# Mutating a minibinder against an alphaproteobacterial SpoVT-AbrB domain protein

The target was a SpoVT-AbrB domain-containing protein from Alphaproteobacteria.

Target sequence: MSAVISVRNGSVYLPAEVVQTYFPDIDAVIVLIRDDRLLVMPVHQATAGGCLLKLRNAKGDRVASARDVFLDQDRLDLIAEELPAHWISEQGALCAELPDQMQS

Starting binder sequence: SKEREKEAIELMIEGLELYAEALIKASKGGDPKAVAKNIRAQLIDFLKNLPGAPSPEYRREGEKAIDRIVKKYLEEEEKKAKQ

In silico complex, binder last:
Amino acid sequence: MSAVISVRNGSVYLPAEVVQTYFPDIDAVIVLIRDDRLLVMPVHQATAGGCLLKLRNAKGDRVASARDVFLDQDRLDLIAEELPAHWISEQGALCAELPDQMQS
Amino acid sequence: SKEREKEAIELMIEGLELYAEALIKASKGGDPKAVAKNIRAQLIDFLKNLPGAPSPEYRREGEKAIDRIVKKYLEEEEKKAKQ
């Protein structure tokens, strides 16, 4: 089953159901962008580079601030709601394809 | 199948490399030996937490990739220090 996530101004928003499914008991994630794919990987042990997965509301939605990652790709202003995401078991990563912010 | 396992190994190695890249970027300015120790630990933990029960070949290939990644990082940092 596919999941949805949102991206807004360098922050990655994970709905509660995504958190419960793929990030149970996870306090931090690695966020990276490669070839217009956003990858979110759970961190099981504290490390430099982890983005804190902050509680957003009582429903259990969470947010990770990754402004440096989006800035590095010149995508800090990207707003993309309800992006389709899928889990890649072999990489331990939730993956979403980022839209082209500028319509060609 | 052996072809499926080969593909899974390639994806796992890519995941290790991507994870390592993020850790290296975030550790900019740190002591290379301390950073390398942390990268190795984090990659081993990542491999251990991947879903499923890896075959012996899967585990061996993952460990080889981790060794290669850490060695490459240290070699590049030692080159910078000599300049």
């Amino acid at each position: 089953m596919s999941a949805v996530i949102s991206v807004r101004n360098g922050s990655v928003y994970l709905p509660a159901e995504v958190v419960q499914t793929y990030f149970p008991d996870i306090d931090a994630v690695i966020v990276l962008i490669r070839d217009d794919r956003l990858l979110v990987m759970p961190v099981h042990q504290a490390t430099a580079g982890g983005c804190l997965l902050k509680l957003r509301n009582a429903k259990g939605d969470r947010v990770a601030s990754a402004r440096d990652v989006f800035l590095d790709q010149d995508r800090l202003d990207l707003i993309a709601e309800e992006l389709p995401a899928h889990w890649i078991s072999e990489q331990g990563a939730l993956c979403a394809e980022l839209p082209d912010q500028m319509q060609s | 199948s052996k072809e499926r396992e080969k593909e899974a190994i390639e994806l796992m190695i890519e995941g290790l490399e991507l994870y390592a890249e993020a850790l290296i970027k975030a550790s900019k300015g740190g002591d290379p030996k301390a950073v390398a120790k942390n990268i190795r630990a984090q990659l081993i933990d990542f491999l251990k937490n991947l879903p499923g029960a890896p075959s012996p070949e899967y585990r061996r290939e993952g460990e080889k990739a981790i060794d290669r990644i850490v060695k490459k990082y240290l070699e590049e940092e030692e080159k910078k220090a000599k300049q």

However plausible they look, the structures and binding effects described here were computed, not measured.

## Tyr19Met and Asn49His

The variant carrying Tyr19Met and Asn49His was predicted to bind better than the starting design and became the parent sequence. On the binder's first helix, Met19 lay against target Ile30 and Met41, as the tyrosine had. On the second helix, His49 kept the asparagine's contact with target His44, while binder Gln42 gained one with target Gln45. A flexible methionine may have fitted the hydrophobic patch more comfortably than a rigid ring, but either mutation could have supplied the gain.

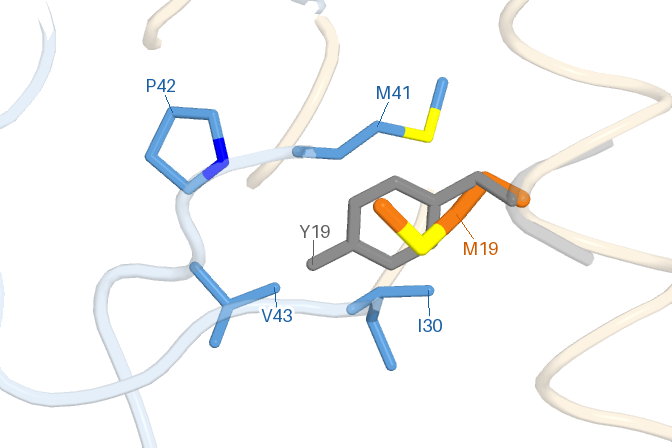
Tyr19Met, with the old side chain in gray, the new one in orange, and target Ile30, Met41, Pro42 and Val43 in blue. Only one of the repeated predictions is pictured each time, with dashes for its possible hydrogen bonds; the description keeps to bonds found in a majority of the models.

## Leu11Phe and Leu18Met

With Leu11Phe and Leu18Met, both on the first helix, the design was predicted to bind worse. Phe11 preserved the packing against target Glu90 and the backbone hydrogen bond to target Gln91. Met18 reached beyond target Leu32 and Arg34 to Leu39 and Met41. However, binder Glu14 lost its salt bridge to target Arg37, and binder Met19 left target Ile30, so the added reach may have unsettled neighboring side chains.

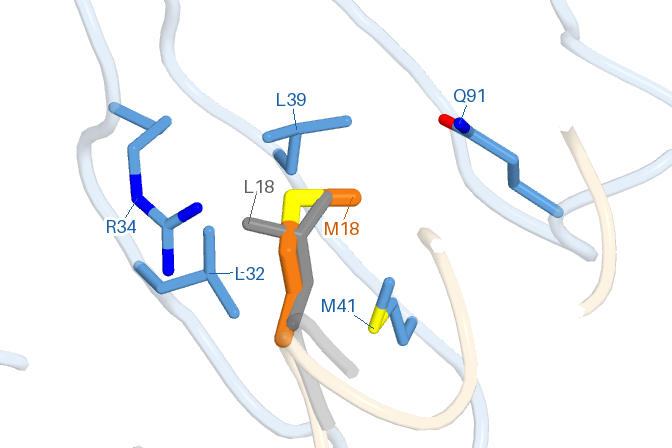
Leu18Met among target Leu32, Arg34, Leu39, Met41 and Gln91.

## Leu18Val and Asp45Gln

Leu18Val and Asp45Gln made predicted binding far worse. In the parent sequence, Leu18 rested on target Leu32 and Arg34, and Asp45, on the second helix, met target Gln45. The variant could not be placed reliably on the target, leaving its contacts unknown. Valine is shorter than leucine and less at home in a helix, which may have contributed.

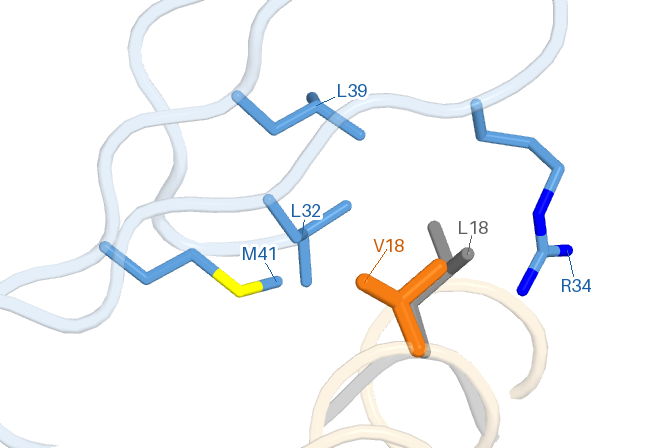
Leu18Val overlaid on the parent's pose, near target Leu32, Arg34, Leu39 and Met41.

## Ala8Gly and His49Ser

Combining Ala8Gly with His49Ser gave a variant predicted to bind much worse. Binder Ala8 had only grazed target Glu90, whereas binder His49 had leaned against target His44. No trustworthy complex emerged for comparison. Glycine could have loosened the first helix, or serine could have been too short to reach the target histidine.

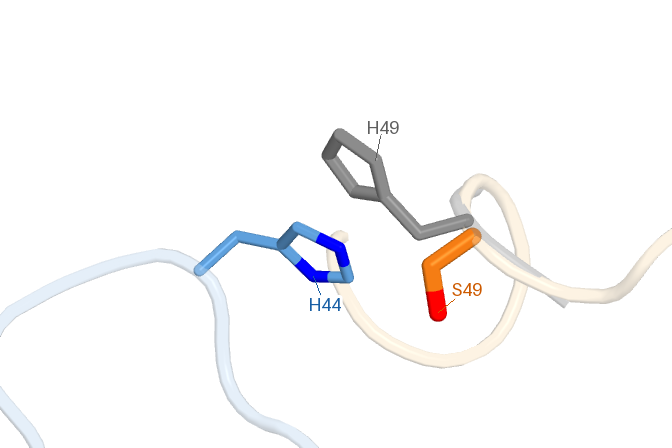
His49Ser superimposed on the parent's pose, beside target His44.

## Ala8Gly and Asp45Pro

Ala8Gly with Asp45Pro left predicted binding about the same, and the parent sequence was retained. Gly8 still skimmed target Glu90, while Pro45 made only glancing contact with target His44 and Gln45. Binder Asn38 gained a hydrogen bond to target Thr47 and binder Phe46 met target Pro42, though binder Ala26 left target Ala48. Since Gly8 was tolerated here, His49Ser was the likelier cause of the previous loss.

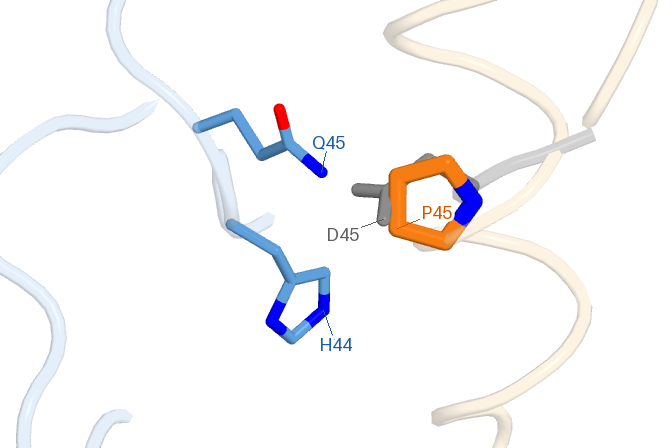
Asp45Pro next to target His44 and Gln45.

## Glu14Lys and Leu23Tyr

The Glu14Lys and Leu23Tyr variant was predicted to bind far worse, and its position on the target was uncertain. Binder Glu14 had formed a salt bridge with target Arg37 and a hydrogen bond with target Gln91, so lysine may have turned attraction to the arginine into repulsion. Farther along the first helix, Leu23 had lightly touched target Thr47 and Ala48, where a tyrosine might not have fitted.

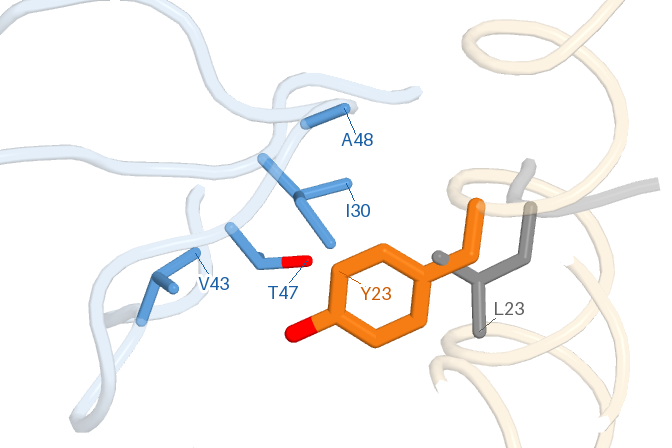
Leu23Tyr with target Ile30, Val43, Thr47 and Ala48.

## Ala8Ile and Leu23Asn

Ala8Ile and Leu23Asn together led to much worse predicted binding. Both positions replaced a marginal contact with a definite one: Ile8 packed against target Glu90, and Asn23 hydrogen-bonded to target Thr47. The contacts therefore did not explain the result. One possibility is that Leu23 supported the binder's own fold, which a small polar residue would do poorly.

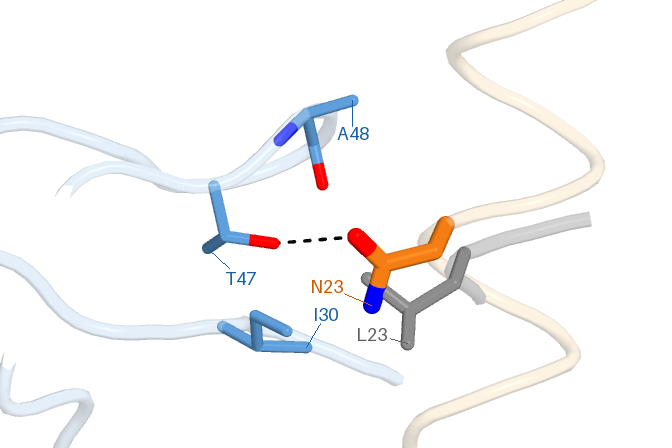
Leu23Asn near target Ile30, Thr47 and Ala48.

## Ala8Lys and Leu11Phe

With Ala8Lys and Leu11Phe, the binder was predicted to bind about as well as the parent sequence, and neither mutation was kept. Lys8 made fuller contact with target Glu90 than alanine had, but formed no salt bridge. Phe11 again reproduced the leucine's interactions with target Glu90 and Gln91. Its tolerance here suggested that Leu18Met had been the costly half of their earlier pairing.

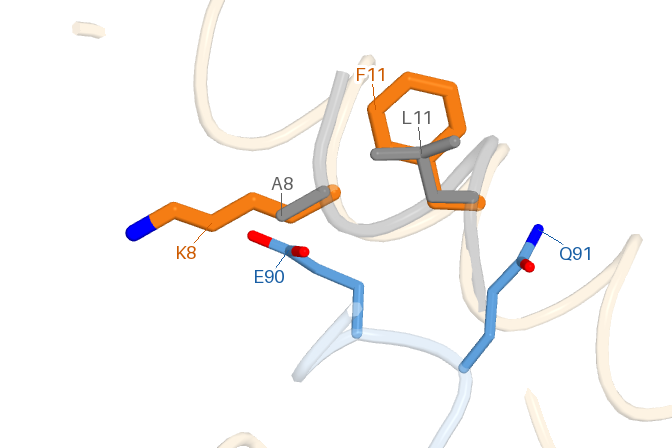
Leu11Phe and Ala8Lys beside target Glu90 and Gln91.

## Leu23Ser and Ala26Leu

Introducing Leu23Ser and Ala26Leu produced a design predicted to bind far worse. Late in the parent's first helix, Leu23 had brushed target Thr47 and Ala48, and Ala26 had sat against that same Ala48. The variant yielded no dependable binding geometry. Leucine at binder position 26 may have crowded the target loop, while serine at 23 removed hydrophobic bulk.

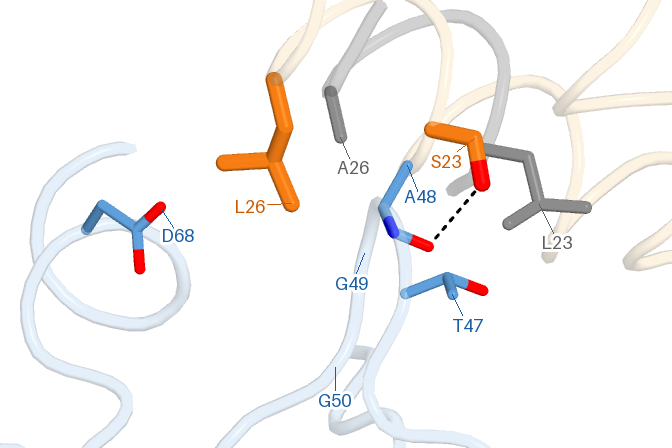
Ala26Leu and Leu23Ser with target Thr47, Ala48, Gly49, Gly50 and Asp68.

## Leu11Ile and Met12Ser

For Leu11Ile with Met12Ser, the prediction was much worse binding. Ile11 kept the leucine's interactions and added packing against target Gln91. Ser12 hydrogen-bonded to the backbone of target Glu90, a residue the methionine had scarcely reached. Against this, binder Glu14 lost its salt bridge to target Arg37, and binder Gln42 came off target Gln45. Isoleucine branches close to the backbone and may have shifted how the helix sat.

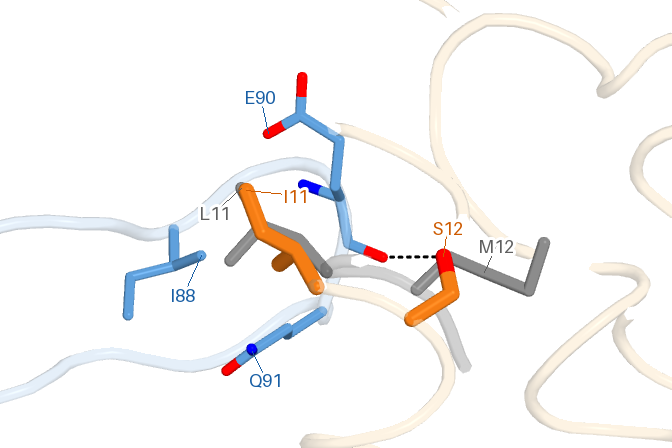
Leu11Ile and Met12Ser alongside target Ile88, Glu90 and Gln91.

## Ala26Met and Pro51Gln

The variant with Ala26Met and Pro51Gln was predicted to bind worse. Met26 exchanged target Ala48 for Ile30, Gly49 and Gly50. Meanwhile binder Met19 lost target Ile30, and binder Gln42 lost its hydrogen bond to the backbone of target Ala46, so the larger residue may have displaced useful contacts. In the binder's loop, Gln51 remained peripheral, grazing target Ser89 where proline had grazed Trp87 as well.

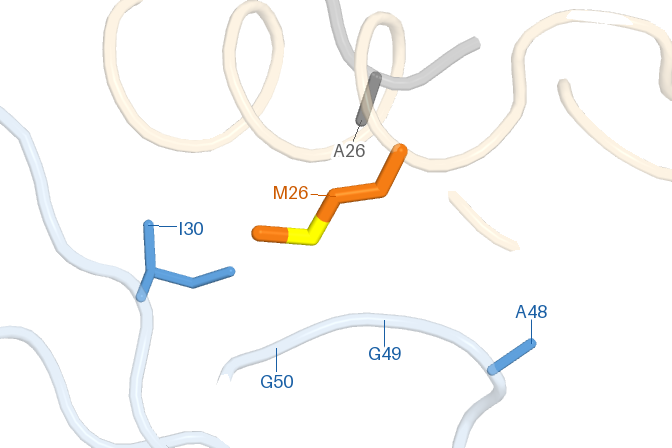
Ala26Met among target Ile30, Ala48, Gly49 and Gly50.

## Glu14Ser and Leu50Arg

Glu14Ser and Leu50Arg yielded a binder predicted to bind far worse. Ser14 still hydrogen-bonded to target Gln91 but could not replace the salt bridge to target Arg37. In the binder's loop, Arg50 traded the leucine's packing on target Gln91 for hydrogen bonds to the target backbone at Ser89 and Glu90. Among other rearrangements, binder Leu11 lost its backbone hydrogen bond to target Gln91. The new polar contacts apparently did not repay what was given up.

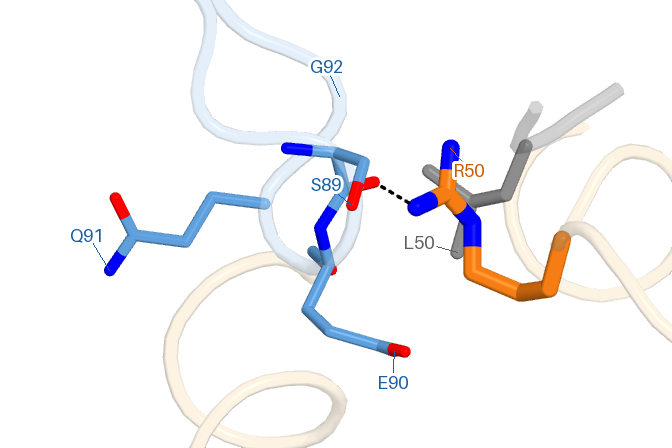
Leu50Arg beside target Ser89, Glu90, Gln91 and Gly92.

## Ala22Ser and Asp45Ser

With Ala22Ser and Asp45Ser, predicted binding was much worse. Binder position 22 drifted from the edge of target Ile30 and Leu32 toward Gly49, perhaps because a hydroxyl suited that hydrophobic surface poorly. Ser45 hydrogen-bonded to target Gln45, against which the aspartate had packed. Binder Glu14, Ala26 and Leu50 lost their respective interactions with target Arg37, Ala48 and Gln91, suggesting a shift across the whole interface.

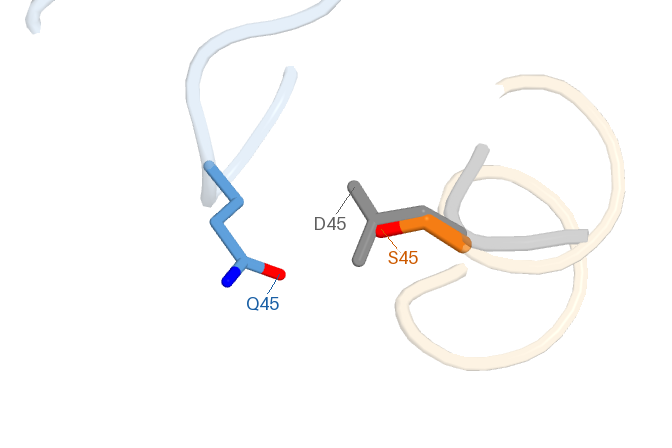
Asp45Ser near target Gln45, with the parent binder overlaid on the variant's pose.

## Leu11Gln and Gln42Val

The design bearing Leu11Gln and Gln42Val was predicted to bind better, and it became the parent sequence. Gln11 packed against target Glu90 and Gln91, and its hydrogen bond to Gln91 replaced the leucine's backbone one. An amide plausibly suited this polar surface. On the second helix, Val42 stayed against target Gln45 but gave up the glutamine's hydrogen bonds to target Thr47 and the Ala46 backbone.

The first helix also changed partners. Binder Met12 gained a backbone-to-backbone hydrogen bond with target Glu90, and binder Leu18 reached target Leu39. Binder Glu14 left target Arg37 and Gln91 for a salt bridge with Arg34, while binder Ala26 lost target Ala48. Neither mutation was tested alone, so the credit could not be divided.

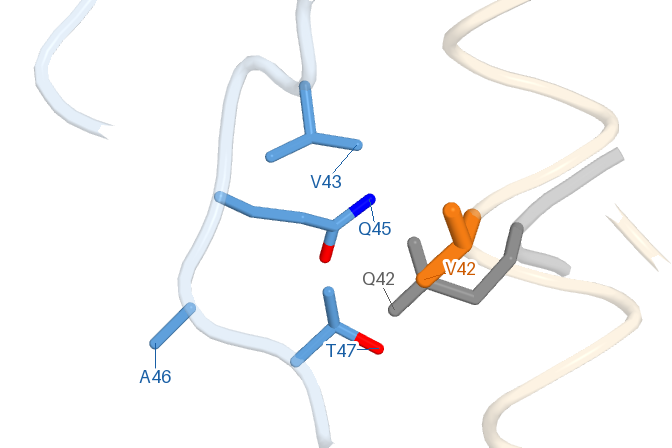
Gln42Val with target Val43, Gln45, Ala46 and Thr47.

## Val42Phe and Phe46Met

Val42Phe and Phe46Met gave a variant predicted to bind worse than the new parent sequence. Phe42 spread from target Gln45 onto Val43 and Thr47. Met46, however, only brushed target Met41 and Gln91, whereas phenylalanine had rested on Met41 and Gly92. The newly acquired backbone bond to target Glu90 and binder Glu14's salt bridge to target Arg34 also vanished, as though moving bulk along the second helix had disturbed the first.

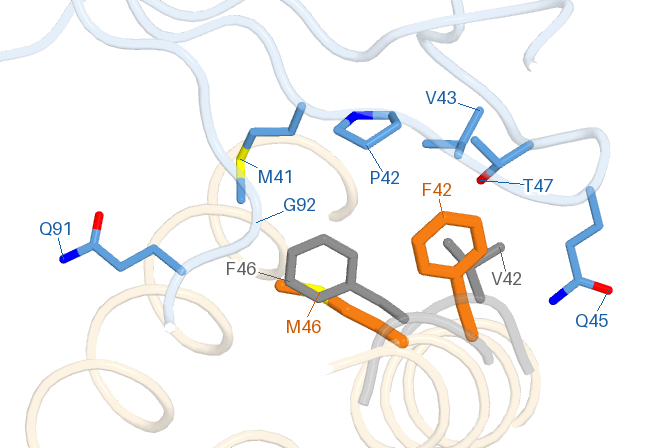
Val42Phe and Phe46Met amid target Met41, Val43, Gln45, Thr47, Gln91 and Gly92.

## Asn38Glu and His49Arg

Asn38Glu and His49Arg made little difference to predicted binding and were not carried forward. On the second helix, Glu38 kept the hydrogen bond to target Thr47 and added one to the backbone of target Ala48. Arg49 stayed against target His44 and also hydrogen-bonded to it. Such bonds must compete with water, which may explain why they brought no clear benefit.

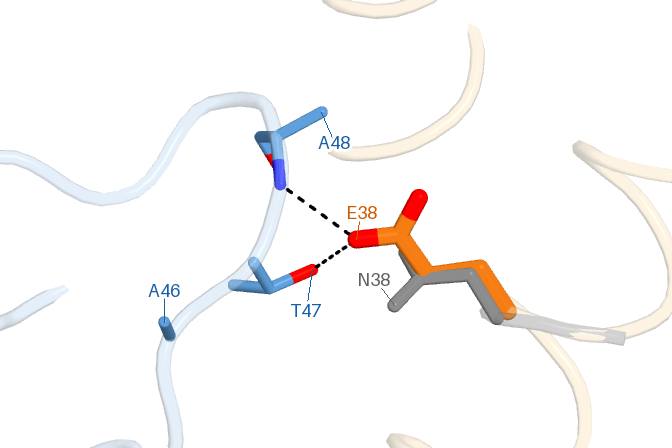
Asn38Glu near target Ala46, Thr47 and Ala48.

## Met12Ser and Phe46Lys

With Met12Ser and Phe46Lys, the binder was predicted to bind better, and both mutations entered the parent sequence. Ser12 retained the backbone-to-backbone bond with target Glu90 and added a side-chain bond to that residue's backbone. Lys46 replaced packing on target Met41 and Gly92 with hydrogen bonds to the target backbone at Gln91 and Gly92. Elsewhere, binder Ala26 met target Gly49 and binder Val42 met target Thr47, while binder Leu18 left target Met41 and binder Asn38 lost its bond to that threonine.

Both new side chains probably donated to available carbonyls around the end of the short target helix. Met12Ser had fared badly alongside Leu11Ile, so any benefit from it may have depended on its neighbors.

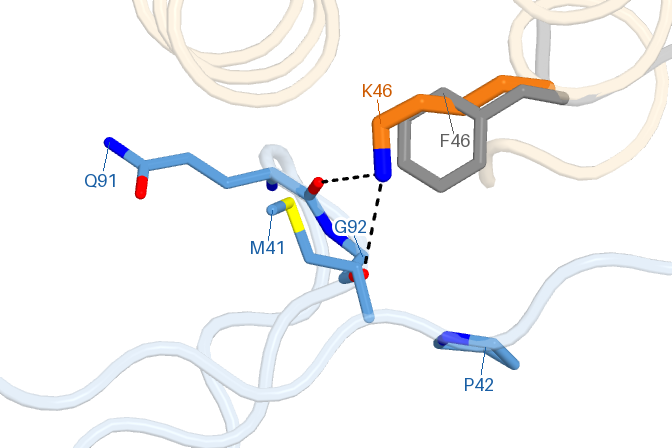
Phe46Lys among target Met41, Pro42, Gln91 and Gly92.

## Lys25Ser and Asp45Lys

The Lys25Ser and Asp45Lys combination was predicted to bind worse. Binder position 25 stayed marginal, moving from the fringe of target Leu32, Ile33 and Gln73 to that of Asp72. In this parent, Asp45 hydrogen-bonded to target His44, whereas Lys45 merely lay against it. Losing that bond, along with binder Met19's contact with target Val43, may have outweighed the contacts gained at target Gln45 and Thr47.

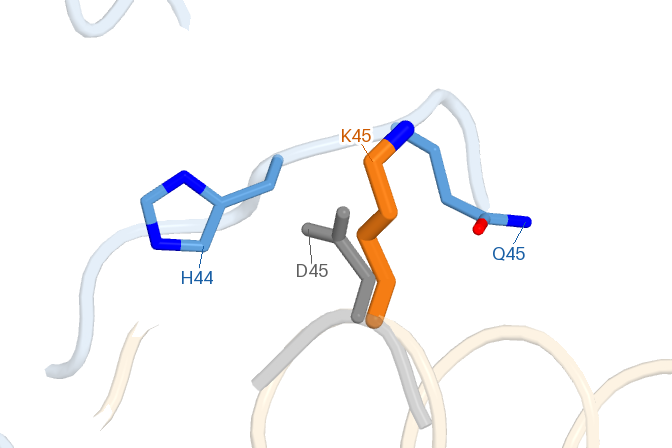
Asp45Lys beside target His44 and Gln45.

## Glu14Ala and Ala26Gln

Glu14Ala together with Ala26Gln resulted in worse predicted binding. Ala14 gave up the salt bridge to target Arg34 and only skimmed target Gln91, while Gln26 contacted target Gly49 just as alanine had. Binder Ser12 lost its backbone-to-backbone bond with target Glu90, and binder Met19 and Asp45 lost their respective interactions with target Val43 and His44. The missing charge was a plausible cause, although bulk at binder position 26 could also have mattered.

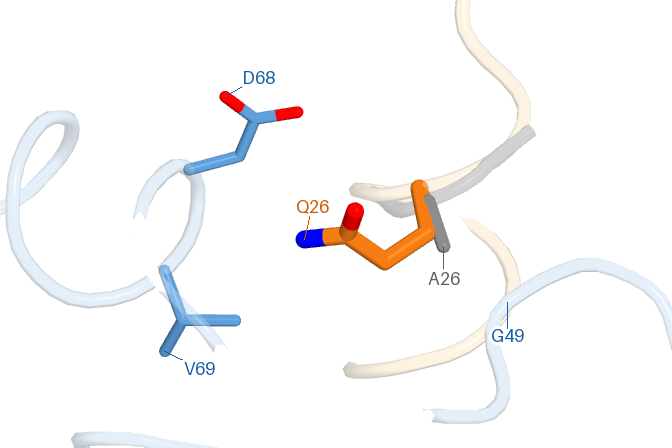
Ala26Gln with target Gly49, Asp68 and Val69.

## The resulting design and the target's preferences

The best design carried Leu11Gln, Met12Ser, Tyr19Met, Gln42Val, Phe46Lys and Asn49His. It was predicted to bind far better than the starting design, with a confidently modelled interface.

Final binder sequence: SKEREKEAIEQSIEGLELMAEALIKASKGGDPKAVAKNIRAVLIDKLKHLPGAPSPEYRREGEKAIDRIVKKYLEEEEKKAKQ

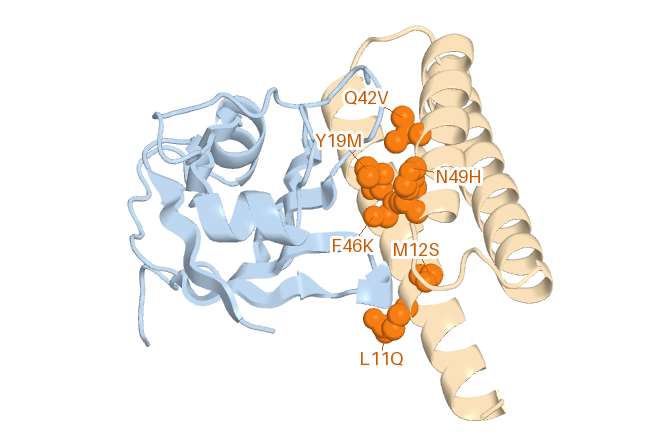
The final complex, with the target in pale blue, the binder in pale orange, and side chains that differ from the start as orange spheres.

The predictions favored a hydrophobic center with polar flanks. Binder Leu18, Met19 and Ala22 covered the target's strand residues Ile30, Leu32, Leu39 and Met41, while glutamates at binder positions 14 and 21 paired with target Arg34. Around target Glu90 to Gly92, the preference was for hydrogen-bond donors, supplied by binder Gln11, Ser12 and Lys46. Along the target loop from His44 to Gly49, the favored binder offered compact Ala26 and Val42, polar Asn38 and Asp45, and a residue at 49 long enough to reach the target histidine.

The predictions argued against removing the binder's negative charge at 14, replacing Leu18 or Leu23, making position 22 polar, or enlarging Ala26, although these lessons were all inferred from paired mutations. Extra contacts at a mutated site often came with worse predicted binding, particularly when established interactions were lost elsewhere.